The target surface covered by the binder was mostly helical, with a strand and a loop along one edge. It mixed small and nonpolar side chains with charged ones, so it offered both places to pack against and partners for polar bonds. The target was a toxin from Mycobacteriales, or possibly one domain of it, and the binder was a nanobody (VHH). All structures and binding outcomes here were computed, and none was measured.

Target sequence: MTVSRYTVNITSTARKELAKIVRANAQLGKQLGSAIDALADNPRPHGCKKLQSVEGYRIRVREYRVLYTVSDAAITVQVFRVSKRGAAY

Starting nanobody: EVQLVESGGGLVQPGGSLRLSCAASGFTFNYLLMSWVRQAPGKGLEWVATIFSIVDYADYVDSVKGRFTISRDNAKKSLYLQMNSLRAEDTAVYYCAKGGASSSGITLAYRGQGTLVTVSS

The two are predicted to dock like this:
Amino acid sequence: MTVSRYTVNITSTARKELAKIVRANAQLGKQLGSAIDALADNPRPHGCKKLQSVEGYRIRVREYRVLYTVSDAAITVQVFRVSKRGAAY
Amino acid sequence: EVQLVESGGGLVQPGGSLRLSCAASGFTFNYLLMSWVRQAPGKGLEWVATIFSIVDYADYVDSVKGRFTISRDNAKKSLYLQMNSLRAEDTAVYYCAKGGASSSGITLAYRGQGTLVTVSS
């Protein structure tokens, strides 16, 4: 009957990263925002991948990754990074 | 449980103005994207506008640019649509929704019952 919706929180770091993307490319920002908001209904969507070196998951949107953790006990998703794939260097 | 309640619709003459409101309850009002969509009589849903929570940026369907303004008040858990210079083709039931709808795909997890706007001489 009832499927719990997750609360999606975004760290200050990830907010700053997303804001920069929106200012530079609003359509990409909308795509990222839509993907992040969709985690509330499905925190492990098709194509998500578990991270190796830290707790959490990532999803891809165009050339970007959204890194997040999931707590099923708290019914919470926390987005902690939004960064370009392979662009760290 | 998410509930959205739209209000502010009514009958208005062409060129007139209306301000629609959407009150949210039953969840944290912290989504990055909130939208207005509309459905004209006998037609499908059309995306109207989307607002971001984290930047001062809003996006609109071309037919309403310069006439409509989307805004939000996170403290009041409310979304607004100021509609100016209304035209007959703006006649529709207006819905607010959480999430980012687009003209090519309207994916709405939650929307309200809607509020009717009739633009007629």
């Amino acid at each position: 009957m009832t499927v719990s919706r997750y609360t999606v929180n975004i760290t200050s770091t990830a907010r700053k990263e997303l804001a920069k993307i929106v200012r530079a490319n609003a359509q990409l920002g909308k795509q990222l925002g839509s993907a992040i908001d969709a985690l509330a209904d499905n925190p492990r969507p098709h194509g998500c991948k578990k991270l190796q070196s830290v707790e959490g998951y990532r999803i891809r949107v165009r050339e970007y990754r959204v890194l997040y953790t999931v707590s099923d006990a708290a019914i919470t998703v926390q987005v902690f990074r939004v960064s370009k794939r392979g662009a760290a260097y | 449980e998410v509930q959205l309640v739209e209000s502010g619709g009514g009958l208005v003459q062409p060129g007139g103005s209306l301000r629609l409101s959407c009150a949210a309850s039953g969840f944290t009002f912290n989504y990055l994207l909130m939208s207005w969509v509309r459905q004209a009589p006998g037609k499908g849903l059309e995306w109207v506008a989307t607002i971001f929570s984290i930047v001062d940026y809003a996006d609109y369907v071309d037919s309403v640019k310069g006439r409509f303004t989307i805004s939000r008040d996170n403290a009041k858990k409310s979304l607004y649509l100021q509609m100016n210079s209304l035209r007959a083709e703006d006649t529709a039931v207006y819905y607010c929704a959480k999430g980012g709808a687009s003209s090519s795909g309207i994916t709405l997890a939650y929307r309200g019952q809607g509020t009717l706007v009739t633009v007629s001489s």

In the nanobody's first binding loop, CDR1, Leu32 lay against target Ile10 and Ile36, and the backbones of Leu32 and Leu33 hydrogen-bonded to target Asp37. CDR2 spread nonpolar side chains over the target from Leu18 to Lys30, and its Asp59 formed a salt bridge with that lysine. CDR3 made little contact. Each step was compared with the baseline, the best design up to that point, beginning with this one.

Step 1 swapped binder leucine 32 to asparagine, phenylalanine 52 to glutamine and alanine 109 to isoleucine. Predicted affinity was far lower. Leu32 had rested on the target's isoleucines and Phe52 on target Val22, Gly29 and Lys30, while Ala109 had no lasting contact. The variant could not be placed reliably. Putting polar amides into nonpolar contacts was a plausible cause, though no single swap could be blamed.

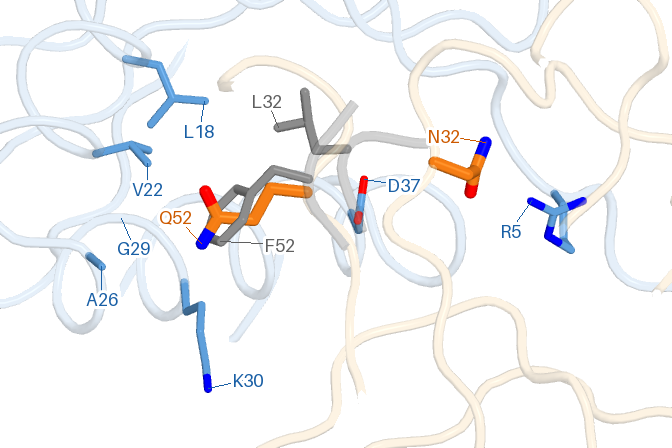
Binder Phe52 to Gln and Leu32 to Asn, laid onto the earlier pose, with old side chains gray, new ones orange and target residues, including Val22, Lys30 and Asp37, blue. Each close-up shows one of several predicted models, with close polar atoms joined by dashes; some don't hold up in repeat predictions, and the text doesn't count them.

In step 2, tyrosine 31 went to phenylalanine and alanine 109 to lysine. The pair was predicted to leave binding about the same. Without its hydroxyl, binder residue 31 lost a hydrogen bond to target Arg5, and it now only grazed target Asp37. The new lysine just reached target Asp41, without forming a salt bridge. Neither swap was kept.

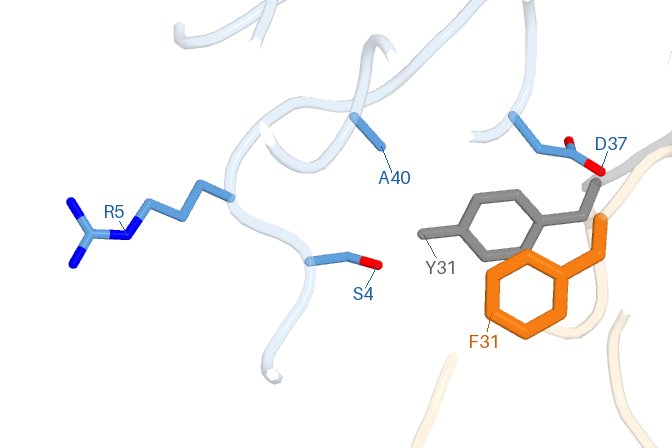
Binder Tyr31 to Phe, with target Ser4, Arg5, Asp37 and Ala40.

Step 3 changed phenylalanine 27 to threonine and glycine 100 to alanine. By the score, the variant was about level with the baseline, which stayed. Binder residue 27 gave up a faint touch on target Arg5, while residue 100 traded a faint touch on target Ser34 for packing against Lys30. These changes may have been unimportant, or may have offset each other.

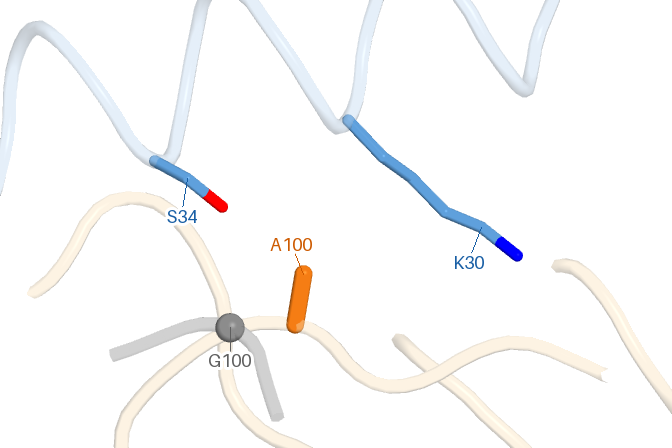
Binder Gly100 to Ala, with target Lys30 and Ser34.

Leucine 33 to phenylalanine and glycine 99 to leucine made up step 4, which was predicted neither to stabilize nor to destabilize the complex appreciably. Binder Phe33 added packing on target Lys30 but lost the backbone hydrogen bond to Asp37. New backbone bonds joined binder Leu99 to target Ser34 and binder Val55 to target Arg23, while binder Tyr57 left target Ala26. Gains and losses apparently balanced, and the swaps were dropped.

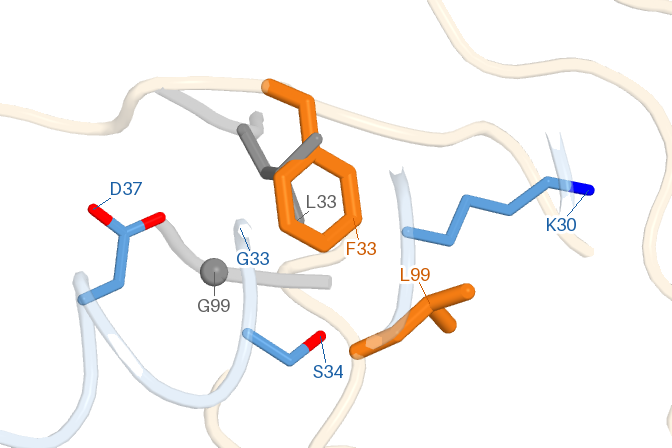
Binder Leu33 to Phe and Gly99 to Leu, with target Lys30, Gly33, Ser34 and Asp37.

Step 5 swapped tyrosine 57 to tryptophan in CDR2, and predicted affinity hardly moved. The tyrosine had leaned on target Ala26, and the larger indole ring covered Val22 as well. Reaching more of this nonpolar patch was not enough to displace the baseline.

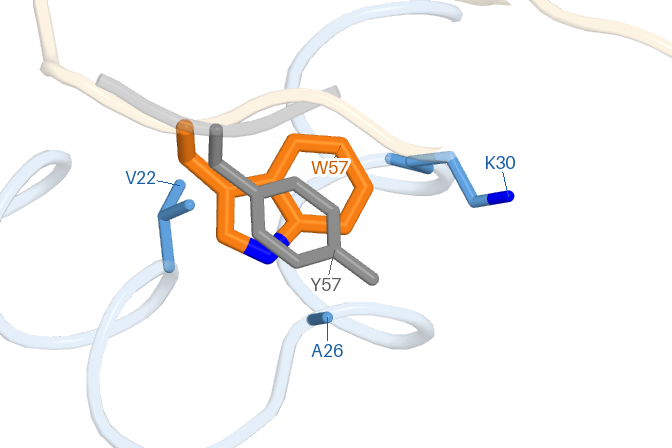
Binder Tyr57 to Trp, with target Val22, Ala26 and Lys30.

Step 6, alanine 101 to isoleucine, was predicted to have little effect on binding and was not kept. Neither side chain at this CDR3 position held a contact with the target, so the added bulk seemed to have nothing to press against.

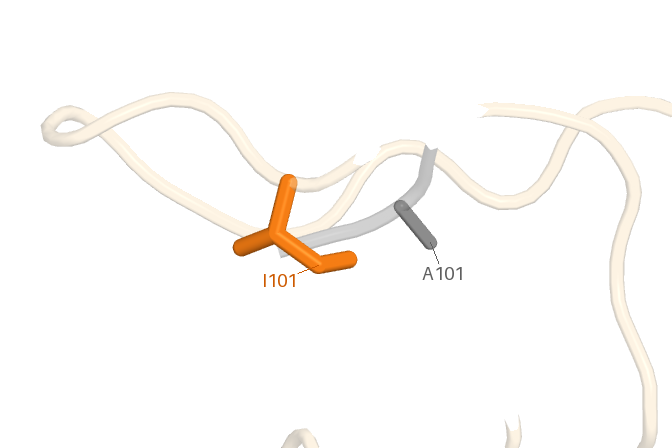
Binder Ala101 to Ile, with no target residue near enough to draw.

Step 7 combined leucine 32 to asparagine with lysine 98 to glutamate, and was predicted to weaken binding greatly. Binder Lys98 had sat near the like charge of target Arg5, so a glutamate might have eased that repulsion, but no dependable pose emerged. The asparagine was shared with step 1, which cast suspicion on the loss of Leu32 from target Ile10 and Ile36 without isolating it.

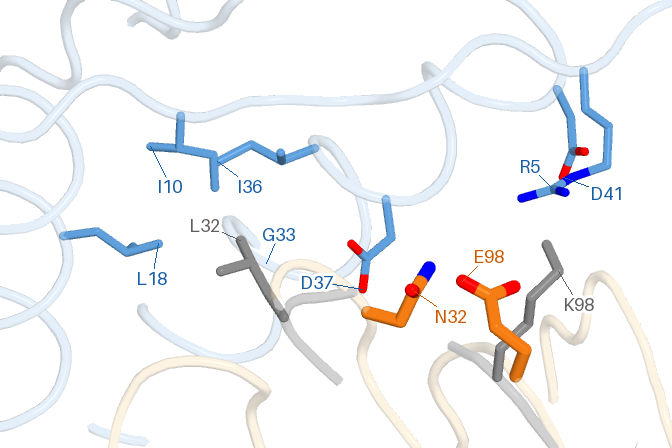
Binder Leu32 to Asn and Lys98 to Glu, laid onto the earlier pose, with target residues including Arg5, Ile10, Ile36 and Asp37.

In step 8, asparagine 30 went to leucine, leucine 33 to serine and phenylalanine 52 to tyrosine. The variant was far inferior by the score. Binder Asn30 had hydrogen-bonded to the backbone of target Val8, which a leucine side chain cannot do. Serine offered less surface to target Gly33 and Ser34, and tyrosine added a hydroxyl to a ring that had lain on target Val22. Any of these could have mattered, and the new pose was too uncertain to tell.

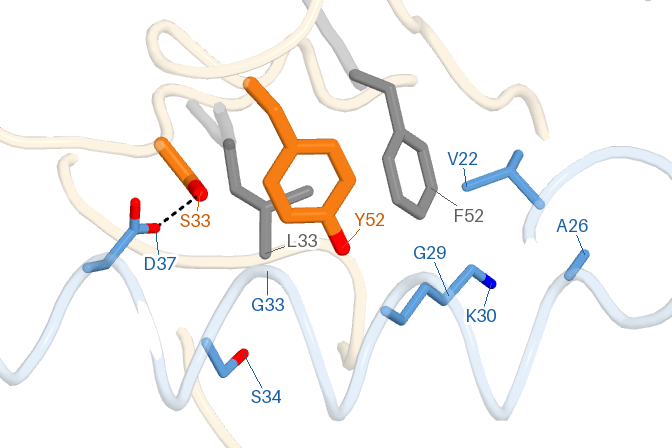
Binder Phe52 to Tyr and Leu33 to Ser, with target residues including Val22, Lys30, Gly33 and Ser34.

Step 9 changed serine 103 to arginine, leaving predicted affinity essentially unchanged. Neither residue engaged the target consistently from this part of CDR3, so the new charge had no evident partner. The starting design remained the baseline.

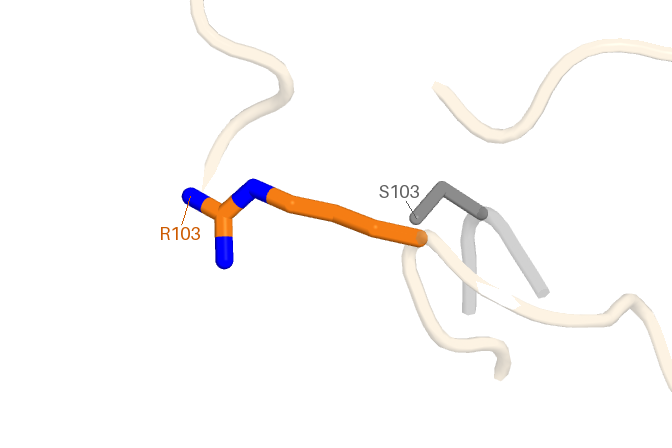
Binder Ser103 to Arg, with the old binder laid onto the new pose and no target residue near enough to draw.

Step 10 took tyrosine 31 to phenylalanine on its own, and the result was comparable to the baseline by the score. The ring packed against target Arg5 instead of hydrogen-bonding to it, and no longer rested on Asp37. As in step 2, the hydroxyl looked dispensable, though the tyrosine stayed.

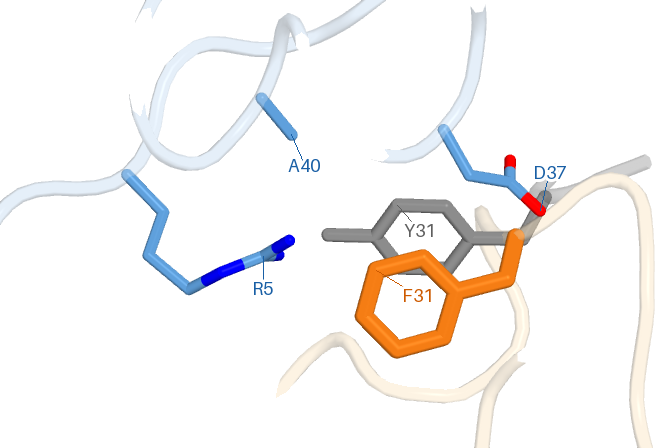
Binder Tyr31 to Phe, with target Arg5, Asp37 and Ala40.

Step 11 swapped tyrosine 57 to phenylalanine, glycine 100 to tyrosine and alanine 101 to isoleucine. Together they were predicted to strengthen binding, and all three entered the baseline. Binder Phe57 covered target Val22 as well as Ala26. Binder Tyr100 lay on target Lys30, whose long hydrocarbon stem suits an aromatic ring, while Ile101 found no steady partner. Similar contacts had brought no gain in steps 3 and 5, nor had Ile101 alone, so the credit belonged to the combination.

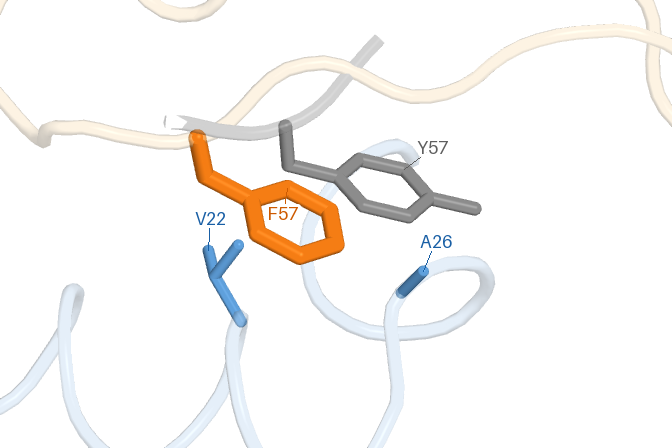
Binder Tyr57 to Phe, with target Val22 and Ala26.

Isoleucine 54 to valine, in step 12, left the predicted stability of the complex about the same. In the new baseline, this CDR2 isoleucine touched target Arg15 and Leu18, and the shorter valine kept only Arg15. The missing carbon appeared to matter little, and isoleucine was retained.

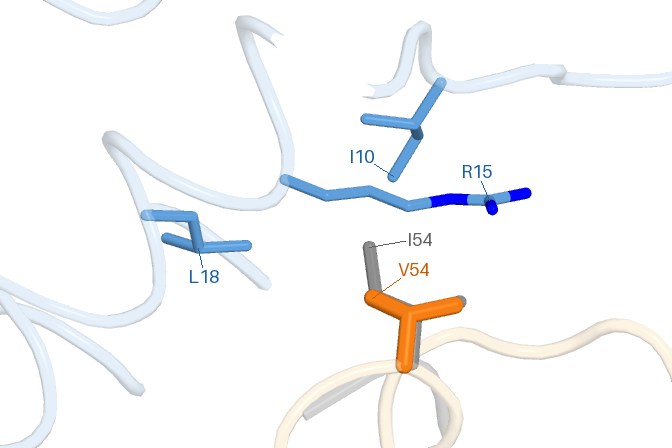
Binder Ile54 to Val, with target Ile10, Arg15 and Leu18.

Step 13 changed leucine 33 to glycine, which was predicted to impair binding. The backbone hydrogen bond to target Asp37 survived, but packing on Lys30, Gly33 and Ser34 vanished and the pose shifted. Binder Tyr100 picked up target Gly33, while binder Tyr31 lost target Arg5 and binder Leu32 lost target Ile10. The leucine at 33, which was kept, probably helped seat its neighbours as well as covering the helix.

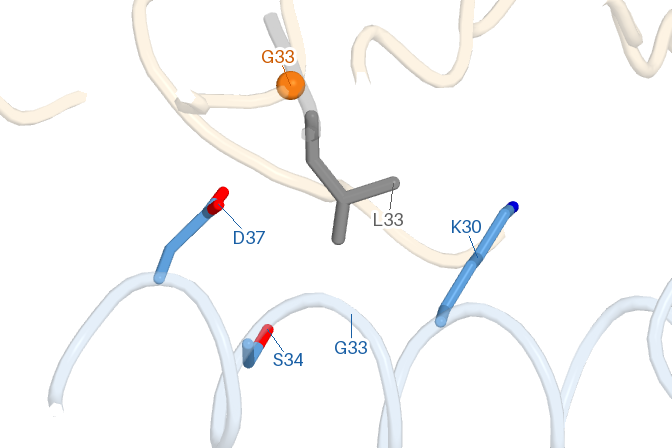
Binder Leu33 to Gly, with target Lys30, Gly33, Ser34 and Asp37.

Step 14 brought leucine 32 to valine, phenylalanine 52 to aspartate and lysine 98 to asparagine. The set was predicted to destabilize the complex severely. In the baseline, binder Leu32 nestled among target Ile10, Gly33, Ile36 and Asp37, and binder Lys98 formed a salt bridge with target Asp41. Shortening the leucine, removing that charge or putting an acid beside target Val22 could each have been costly. With no trustworthy pose, the causes stayed unresolved.

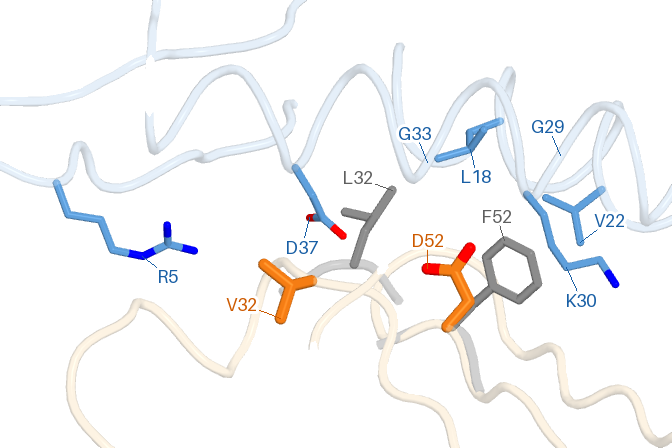
Binder Leu32 to Val and Phe52 to Asp, laid onto the earlier pose, with target residues including Val22, Lys30 and Asp37.

In step 15, phenylalanine 52 went to isoleucine and serine 103 to arginine. Predicted affinity was higher, and both swaps were carried forward. Binder Ile52 only brushed target Gly29 and Lys30, but binder Val55 gained packing on target Leu18, as did binder Phe57 on target Lys30. A smaller nonpolar residue may have let CDR2 settle closer. Binder Arg103 again had no steady contact, although its neutral result in step 9, on an earlier baseline, did not rule out a contribution here.

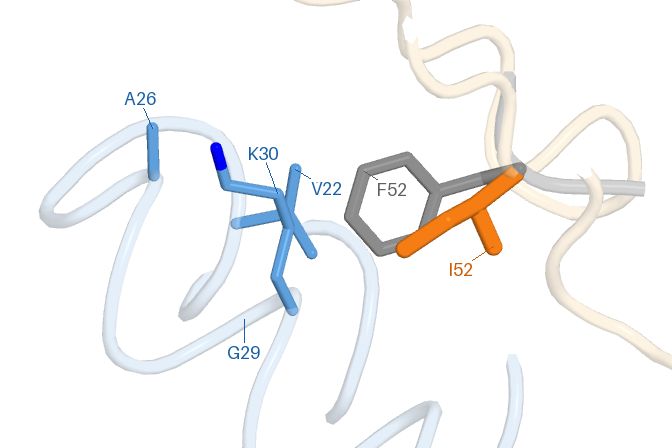
Binder Phe52 to Ile, with target Val22, Ala26, Gly29 and Lys30.

Step 16 swapped serine 102 to threonine and was roughly equal to the baseline by the score. The serine had made no lasting contact, and the threonine merely skimmed target Gln27, probably too lightly to matter. The swap was not adopted.

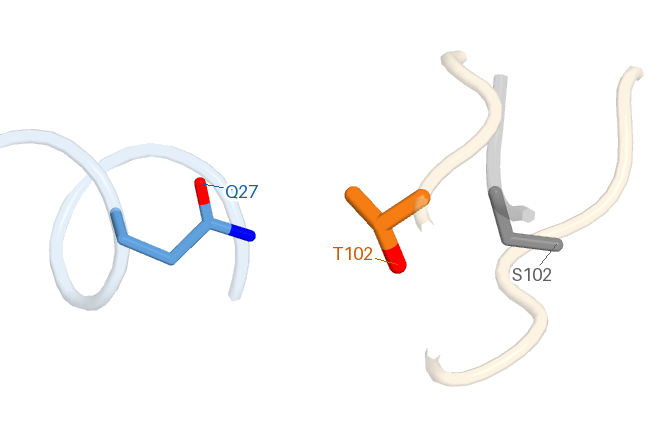
Binder Ser102 to Thr, with target Gln27.

With isoleucine 54 to tryptophan, in step 17, predicted affinity was lower and the baseline stood. The indole kept the contact with target Arg15 and added Ile10, but binder Phe57 came away from target Lys30. These contacts did not clearly explain the drop. Since valine had been tolerated, the site may suit a compact side chain better than a bulky ring.

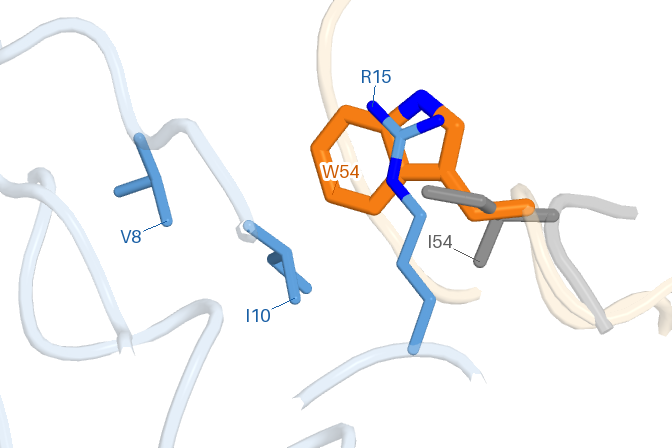
Binder Ile54 to Trp, with target Val8, Ile10 and Arg15.

Step 18 changed glycine 99 to leucine. It was predicted to improve binding and joined the baseline. The glycine had no steady contact and the leucine only grazed target Ser34, but binder Tyr100 gained packing on target Asp37, while binder Phe57 lost target Lys30. Leucine restricts the backbone more than glycine does and may have helped position CDR3. The same swap had brought no net gain alongside Phe33 in step 4, so its benefit perhaps depended on neighbours such as Tyr100.

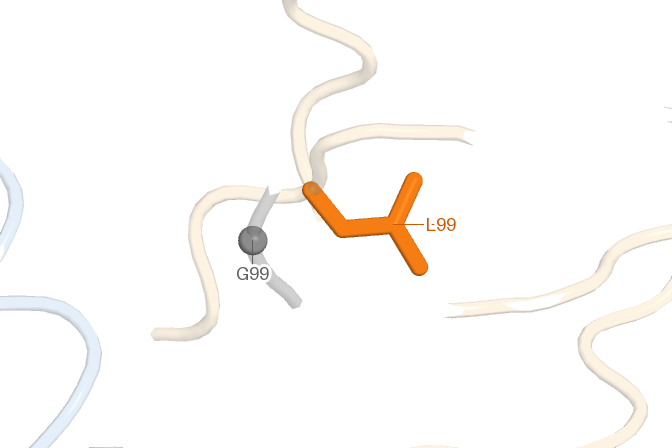
Binder Gly99 to Leu, with no target residue near enough to draw.

That variant was the best overall, differing from the start by Ile52, Phe57, Leu99, Tyr100, Ile101 and Arg103. Its predicted affinity was far higher than the starting design's, and its interface was modelled with confidence.

Final nanobody: EVQLVESGGGLVQPGGSLRLSCAASGFTFNYLLMSWVRQAPGKGLEWVATIISIVDFADYVDSVKGRFTISRDNAKKSLYLQMNSLRAEDTAVYYCAKLYISRSGITLAYRGQGTLVTVSS

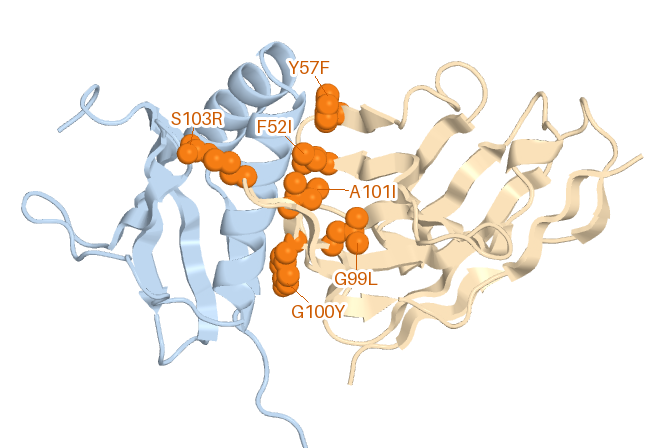
The whole final complex, with the target pale blue, the binder pale orange and the side chains that differ from the start as orange spheres.

The predictions favored a binder anchored through CDR1, with Leu32 against target Ile36, Leu33 over target Lys30 and Gly33, and both backbones bonded to target Asp37. In CDR2 they favored nonpolar side chains: isoleucine at 52, isoleucine or valine at 54, and an aromatic ring at 57 over target Val22 and Ala26. Binder Val55 and Asp59, the salt-bridge partner of target Lys30, also lay in the interface but were never varied.

In CDR3, the predictions favored Leu99 beside Tyr100 and Ile101. In the final model, binder Tyr100 packed on target Asp37 and Ala38 and hydrogen-bonded to Asp41, binder Ile101 reached target Lys30 and Ser34, and binder Lys98 paired with target Asp37. Binder Arg103 lay against the like charge of target Arg62, and its value remained unclear.

The swaps to avoid, by these predictions, were glycine at binder position 33 and tryptophan at 54. The largest predicted losses came whenever Leu32 was replaced or a polar group was put at 52, though always in the company of other swaps. Overall, the models favored nonpolar side chains sized to fit the toxin's helices, and an added contact alone did not ensure higher predicted affinity.